Target sequence (XkdN-like protein from Bacillaceae): MANTSQDVLSAFLTAEIKVEKPVSIPRLGVELIVKALDGKTIGKINEQSTHYVVRGSKREPQLDEQKFGGLLIASACTNISFGDPQMLERYSASDAGDCVQKALLAGEMAKLTKEIMKISGFEDFNDQIEEAKN

Starting sequence of the binder, a 94-residue minibinder: SGENAQTLKRFAVRFPESFMLFYLKYVNDLRKYLREKGVSKETIERLINAMREISNFGLGHKDDKEAVAEFTEKKLSEFSEDVLGLLIEFMQQQ

This is the structural model for those sequences.
């Protein structure tokens, strides 16, 4: 039975907007709750994490990967604010993204980044590669 | 350029966030996979660096698909279709 236009509309209107997942950080004995981020938010984080290097006659963007990861995690985490004054003071951080970089180990940041991008819908590589063959 | 280079170029242009995610999440597993397939360490590291550069460029130029295509094609031209095919194969297994 094919879906009607009203069935499709209803699905979009009732869809759960907030997708969240706990991610274990064993060293700290806690779980961080991360939410899905939309493309607009990820794009903004990319812009904030990109600087330009002059190479010959062209400007080339260079992504600061540590800054990108820090801002991504800070934006997605829902059960603690890395921008909280107590957090910034504890880790001698200038902002939330910097705080993430100082508070978490590299492997913990990699784990969180992976899970955030996964729940944000960026893990359909097989389908995307198949589309790109055309 | 060959079919595999074109596929990777279109992937980088159409799905720049996914390209970056793949790089960030799977680069170490990719190294292992390529080594097991007999790709030299030098070629592996050159490919990984090219992917990093493509990721950076693609996310920084999302509104300029032609520039991303040109940049990506240039970077991928240094690699054989066989190596690029292994990369695609690995990406599709993830």
């Amino acid at each position: 039975m094919a879906n009607t236009s009203q069935d499709v509309l209803s699905a979009f209107l009732t869809a759960e907007i907030k997708v969240e997942k706990p991610v274990s950080i064993p060293r700290l004995g806690v779980e961080l709750i991360v939410k899905a981020l939309d493309g607009k938010t990820i794009g903004k984080i990319n812009e904030q994490s990109t600087h330009y290097v002059v190479r010959g006659s062209k400007r080339e963007p260079q992504l600061d990967e540590q800054k990108f990861g820090g801002l991504l995690i800070a934006s997605a985490c829902t059960n603690i604010s890395f921008g909280d004054p107590q957090m910034l003071e504890r880790y001698s951080a200038s902002d939330a993204g910097d705080c993430v970089q100082k508070a978490l180990l590299a492997g913990e940041m990699a784990k969180l980044t992976k899970e955030i991008m996964k729940i944000s819908g960026f893990e359909d590589f097989n389908d995307q590669i198949e589309e790109a063959k055309n | 350029s060959g079919e595999n280079a074109q596929t990777l170029k279109r992937f980088a242009v159409r799905f720049p966030e996914s390209f970056m995610l793949f790089y960030l999440k799977y680069v170490n597993d990719l190294r292992k996979y390529l080594r097991e397939k007999g790709v030299s360490k030098e070629t592996i590291e050159r490919l990984i660096n090219a992917m990093r550069e493509i990721s950076n460029f693609g996310l920084g130029h999302k509104d300029d698909k032609e520039a991303v295509a040109e940049f990506t094609e240039k970077k991928l031209s240094e690699f054989s279709e066989d190596v690029l095919g292994l990369l695609i194969e690995f990406m599709q297994q993830q």

The site on the target is largely helical, with strands contributing residues between Thr50 and Leu63. It mixes nonpolar side chains, such as Ile42, Phe68, Met117 and Phe125, with polar and acidic ones, such as Asn46, Glu65 and Glu131. All structures and outcomes here come from predicting and scoring complexes, not from measurement.

## Variant 1: R10Y/S18E

The paired swaps R10Y/S18E, in binder helices 1 and 2, are predicted to weaken binding. Neither the starting design nor this variant can be placed reliably on the target, so contacts cannot explain the difference. The starting design remains the baseline, the best design so far.

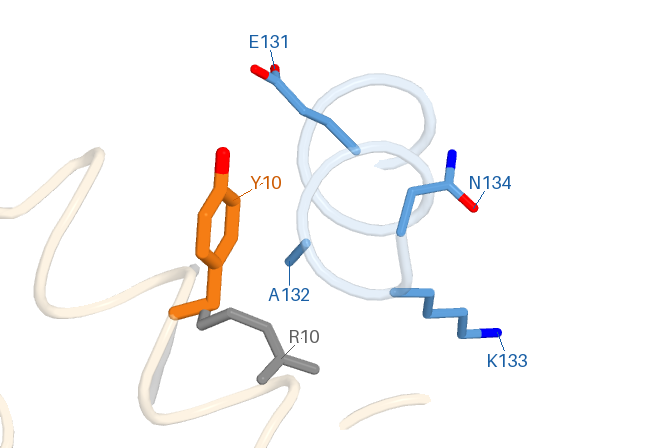
The R10Y swap, with the old side chain gray, the new one orange, and target residues Glu131 to Asn134 blue. Each close-up shows one of several predicted models, with close polar atoms joined by dashes; a bond that most other predictions lack is treated as absent in the text.

## Variant 2: N56S

With N56S, in helix 3, predicted affinity rises sharply. The binder now adopts a well-defined position, in which Ser56 makes a backbone hydrogen bond to target Asn46, hydrogen-bonds to Thr50, and rests against Thr50 and Pro61. Serine is shorter than asparagine yet still polar, and may let the helix approach the target more closely. This variant becomes the baseline.

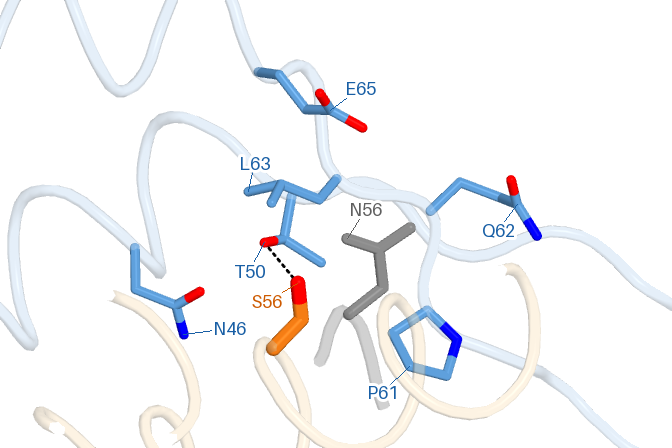
The N56S swap among target residues including Asn46, Thr50 and Pro61.

## Variant 3: F15R

F15R, in the loop after helix 1, leaves predicted binding essentially unchanged. Phe15 lies against target Gln128 and Glu131; arginine keeps the Gln128 contact and forms a salt bridge with Glu131. Elsewhere, binder Ser56 gains a hydrogen bond to target Asn46, while binder Ser18 loses target Phe125. Gains and losses may cancel, and the swap is not kept.

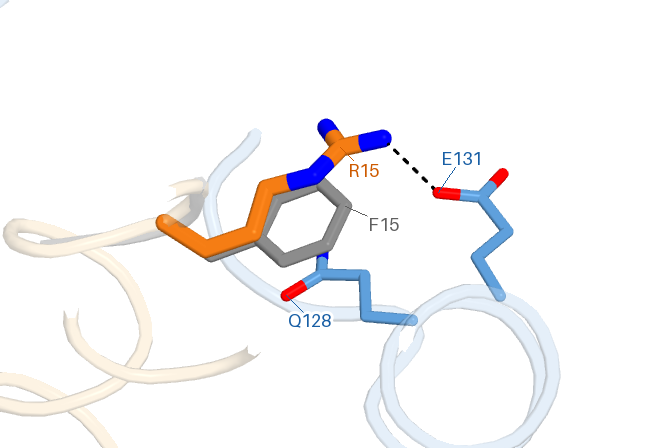
The F15R swap beside target Gln128 and Glu131.

## Variant 4: K75G

K75G, in helix 4, is neither superior nor inferior by the score. The salt bridge from Lys75 to target Glu60 disappears and glycine makes no lasting contact, although binder Gln94 now touches target Phe125. The ion pair seems to contribute little, but the baseline retains Lys75.

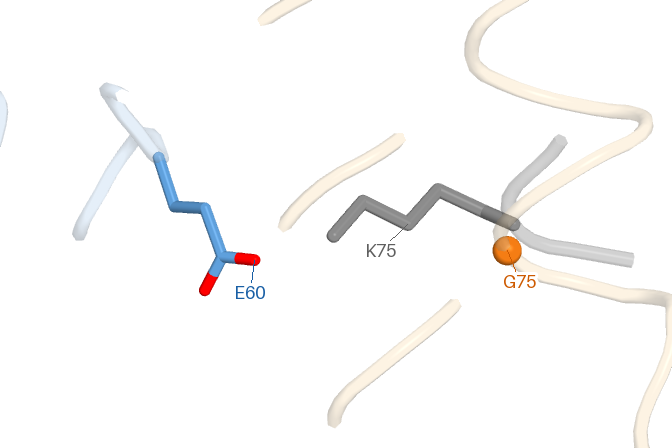
The K75G swap and target Glu60.

## Variant 5: F22R

In helix 2, F22R is predicted to destabilize the complex. Phe22 sits against target Phe125, and arginine preserves that contact while adding a hydrogen bond to its backbone. Binder Ser56 also gains a hydrogen bond to target Asn46, but binder Glu17, Ser18 and Ser56 lose their packing against target Gly39, Phe125 and Thr50, respectively. An aromatic ring probably seats the helix better here than a flexible, charged chain. Phe22 stays.

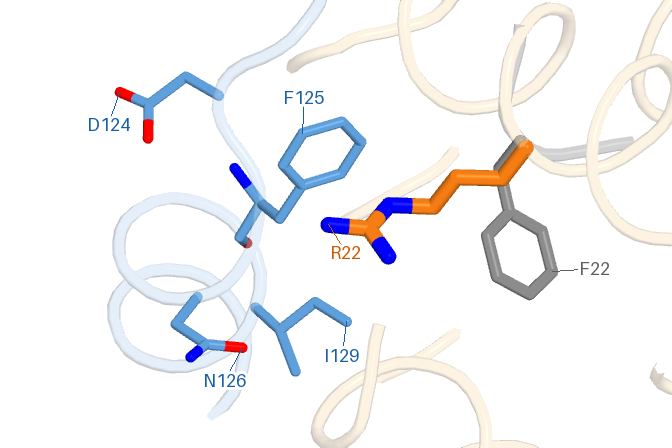
The F22R swap near target Asp124, Phe125, Asn126 and Ile129.

## Variant 6: Y23R

Y23R, at the next position, is predicted to impair binding severely. Tyr23 both lies against target Glu65 and hydrogen-bonds to it, whereas arginine offers only a salt bridge. Binder Arg52 also loses its packing and hydrogen bond with target Leu63, and binder Glu17 leaves target Gly39. Complementary charge apparently cannot replace the fit of the ring, and the swap is discarded.

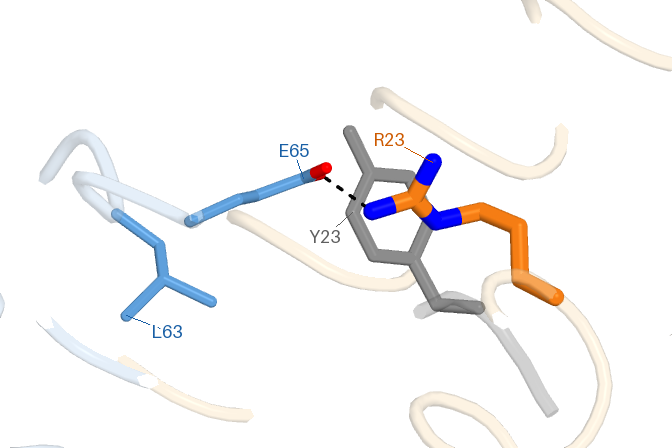
The Y23R swap with target Leu63 and Glu65.

## Variant 7: L59W

After L59W, in helix 3, predicted affinity falls steeply. Leu59 nestles against target Ile42 and Asn46, but with tryptophan the binder has no dependable placement. The indole is plausibly too bulky for the space against this target helix. The baseline keeps leucine.

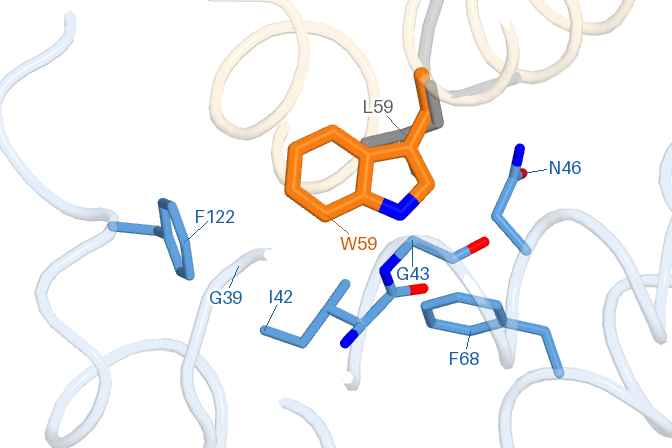
The L59W swap among target residues including Ile42, Gly43 and Asn46.

## Variant 8: R52W

R52W, also in helix 3, is far inferior by the score. Arg52 lies along target Leu63 and hydrogen-bonds to its backbone, whereas the tryptophan variant yields no trustworthy arrangement of the complex. A rigid, uncharged ring probably cannot reproduce arginine's flexible polar reach. Arg52 is retained.

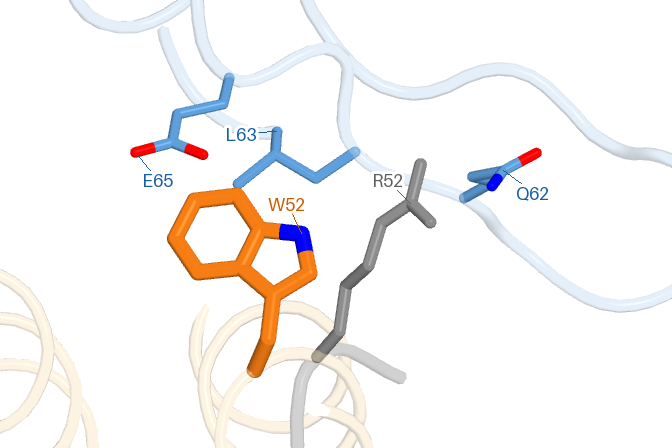
The R52W swap beside target Gln62, Leu63 and Glu65.

## Variant 9: L21M

The helix 2 swap L21M is predicted to strengthen binding. Leucine touches target Met117 and Phe122, and methionine extends this to Ile42 and Phe68. Binder Leu24 also gains target Met117, though binder Glu17 loses target Gly39. The longer, unbranched chain seems to reach further into this hydrophobic patch. Met21 joins Ser56 in the baseline.

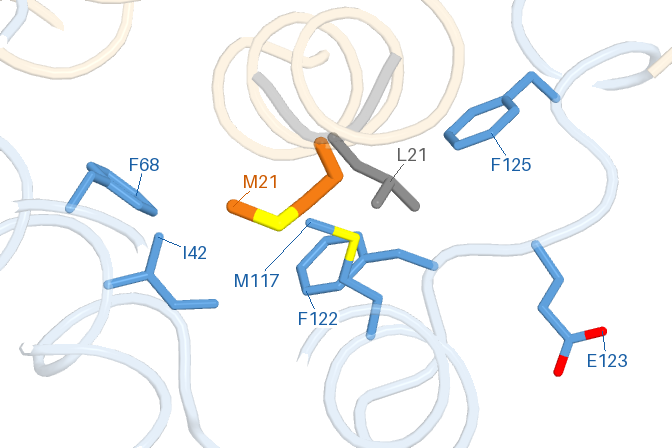
The L21M swap among target residues including Ile42, Phe68, Met117 and Phe122.

## Variant 10: M20Y/L24W

Together, M20Y/L24W in helix 2 are predicted to destabilize the complex greatly. Binder Met20 contacts target Leu63 and Phe68, and binder Leu24 contacts target Phe68 and Met117. With both enlarged, the binder's position becomes uncertain. Crowding around target Phe68 is a reasonable guess, but neither swap can be blamed individually. Both are dropped.

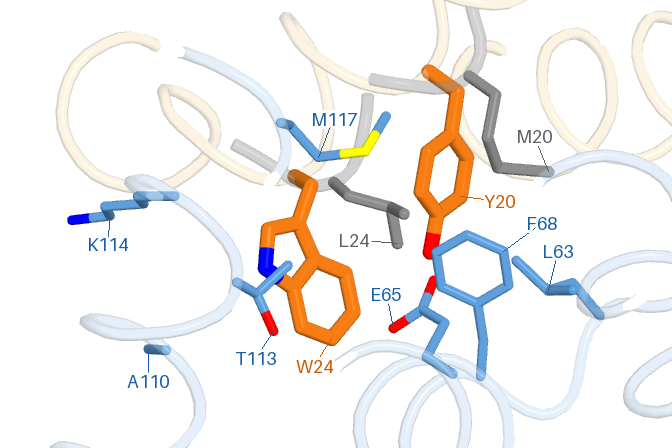
The M20Y/L24W swaps with target residues including Leu63, Phe68 and Met117.

## Variant 11: R52K/F57Y

R52K/F57Y, in helix 3, has no appreciable effect on predicted affinity. In the current baseline, Arg52 touches target Leu63 and Glu65 and forms a salt bridge with the latter; lysine does the same. Binder Phe57 only grazes target Tyr52 and Pro61, while tyrosine settles against Pro61. Binder Glu17 regains target Gly39, but binder Glu53 loses a salt bridge to target Arg55. These conservative swaps appear tolerated together, though neither is adopted.

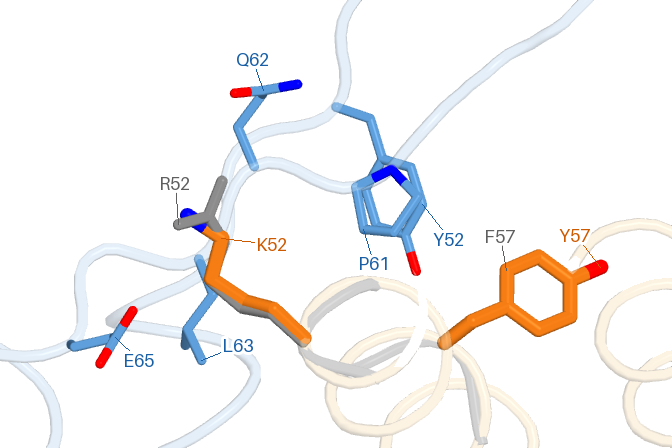
The R52K/F57Y swaps near target residues including Tyr52, Pro61, Leu63 and Glu65.

## Variant 12: T7V

T7V, in helix 1, is about level with the baseline by the score. Valine resembles threonine in shape and meets the same target residues, Ala132 and Lys133, suggesting that the hydroxyl matters little. Binder Lys62 gains a hydrogen bond to the backbone of target Gly39, while binder Arg10 loses its packing against target Asn134. Thr7 remains.

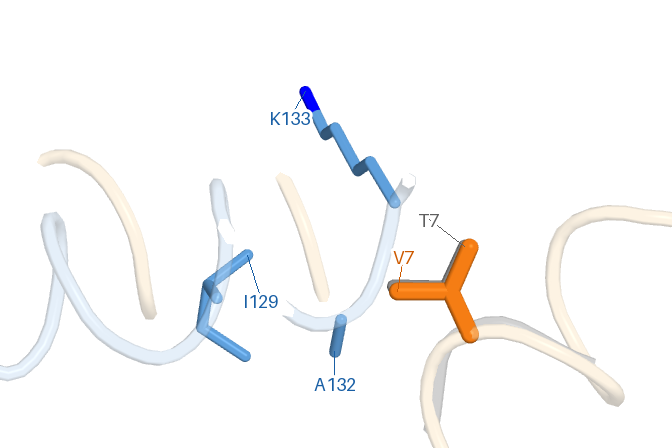
The T7V swap beside target Ile129, Ala132 and Lys133.

## Variant 13: F15R

Repeated on the baseline containing Met21, F15R is predicted neither to improve nor to impair binding. Arginine again touches target Gln128 and pairs with Glu131. Binder Glu17 recovers target Gly39, but binder Ser18 and Lys74 part from target Phe125 and Lys58, respectively. The added salt bridge brings no net benefit in either background, so Phe15 stays.

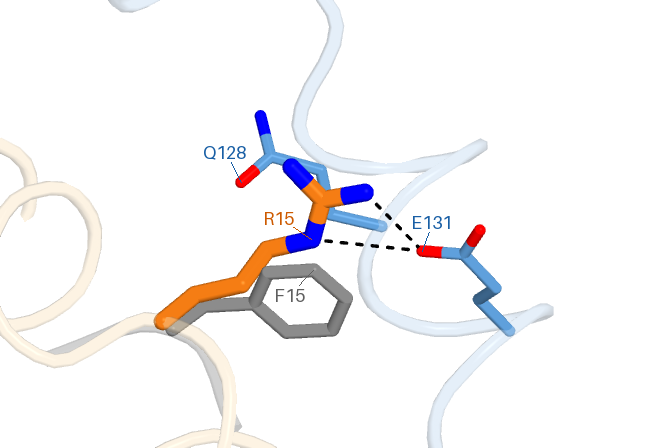
The F15R swap with target Gln128 and Glu131.

## Variant 14: L24Y/V27K

L24Y/V27K, in helix 2, is predicted to improve binding. Leu24 touches target Phe68 and Met117; tyrosine keeps Phe68 and exchanges Met117 for Glu65, Gly69 and Thr113. Binder Val27 has no persistent partner, whereas lysine lies against target Glu65 and forms a salt bridge with it. Binder Glu17 and Met21 also pick up target Gly39 and Leu72, respectively. Broader packing, the new charge pair or both may be responsible. Position 24 can evidently hold an aromatic ring, and both swaps enter the baseline.

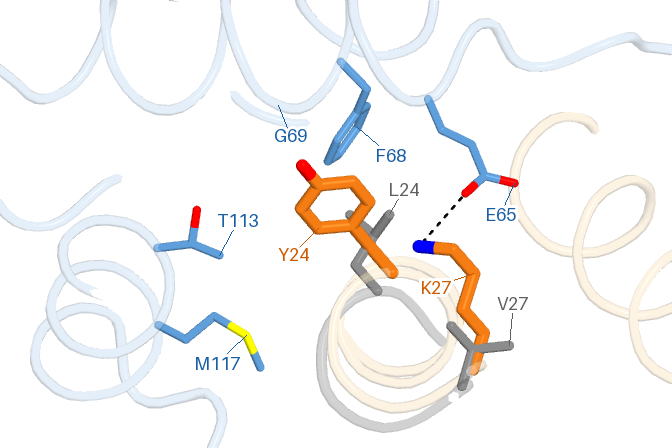
The L24Y/V27K swaps with target Glu65, Phe68, Gly69, Thr113 and Met117.

## Variant 15: E17I/M21F

With E17I/M21F, again in helix 2, predicted affinity falls a long way. Ile17 keeps glutamate's contacts with target Gly39 and Phe122 and adds Ile42, while binder Phe21 keeps all of methionine's target partners except Leu72. Binder Arg52 loses its salt bridge to target Glu65 but gains a hydrogen bond to Gln62, and binder Tyr24 trades target Gly69 for Met117. Target Asn46 loses a hydrogen bond from binder Ser56 and gains contact with binder Met20. These scattered changes suggest that the new side chains shift the binder, although their effects cannot be separated. Neither is kept.

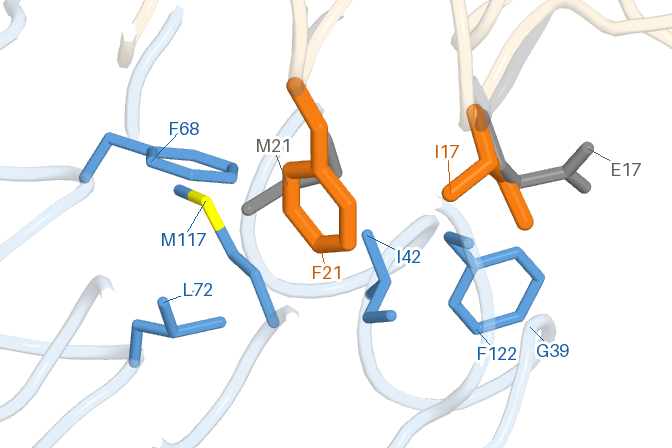
The E17I/M21F swaps among target Gly39, Ile42, Phe68, Leu72, Met117 and Phe122.

## Variant 16: Q92K

Q92K, in helix 5, leaves the predicted stability of the complex about the same. Both side chains lie against target Asn126 and Ile129. Lysine replaces glutamine's hydrogen bonds to target Asn126 and Glu130 with a salt bridge to Glu130, but it also approaches the positive charge of target Lys133, which may offset the attraction. The baseline keeps Gln92.

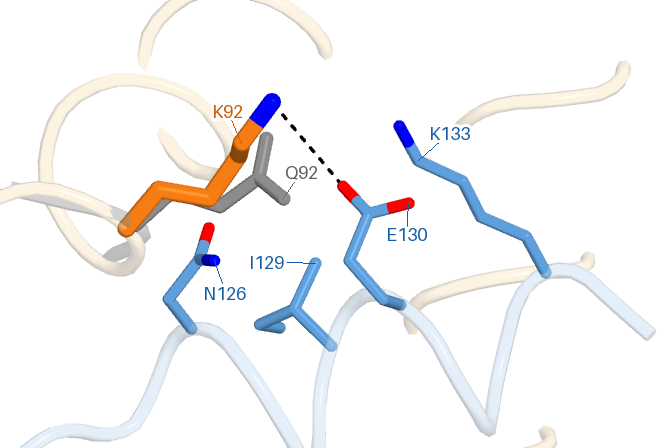
The Q92K swap near target Asn126, Ile129, Glu130 and Lys133.

## The resulting design

The best design overall carries L21M/L24Y/V27K/N56S. It is far superior to the starting design by the score, and its interface is predicted with confidence.

Final sequence: SGENAQTLKRFAVRFPESFMMFYYKYKNDLRKYLREKGVSKETIERLINAMREISSFGLGHKDDKEAVAEFTEKKLSEFSEDVLGLLIEFMQQQ

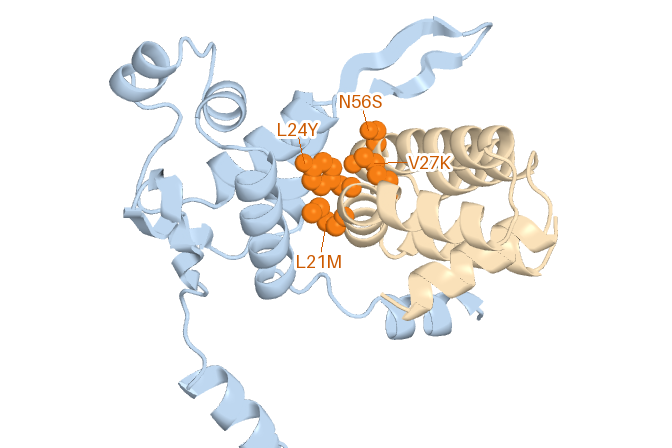
The whole final complex, with the target pale blue, the binder pale orange, and side chains that differ from the start as orange spheres.

## What the predictions favor

Binder helix 2 carries much of the modelled interface. The predictions favor flexible, nonpolar methionine at position 21, facing target Ile42, Phe68, Leu72, Met117 and Phe122. They prefer aromatic rings at positions 22 and 23, against target Phe125 and Glu65, and the combination of Tyr24 and Lys27 near target Glu65.

On helix 3, they favor small, polar serine at position 56, beside target Asn46 and Thr50, along with leucine at 59 and a long, positively charged side chain at 52. Binder positions 7, 15, 75 and 92 tolerate the swaps tried, and adding or removing salt bridges at the last three makes little predicted difference.

The changes to avoid are arginine at 22 or 23, tryptophan at 52 or 59, and the pairs M20Y/L24W and E17I/M21F; R10Y/S18E is also disfavored, though tested only in the starting design. Overall, this target is predicted to reward side chains that fit its central surface more than added bulk or charge alone.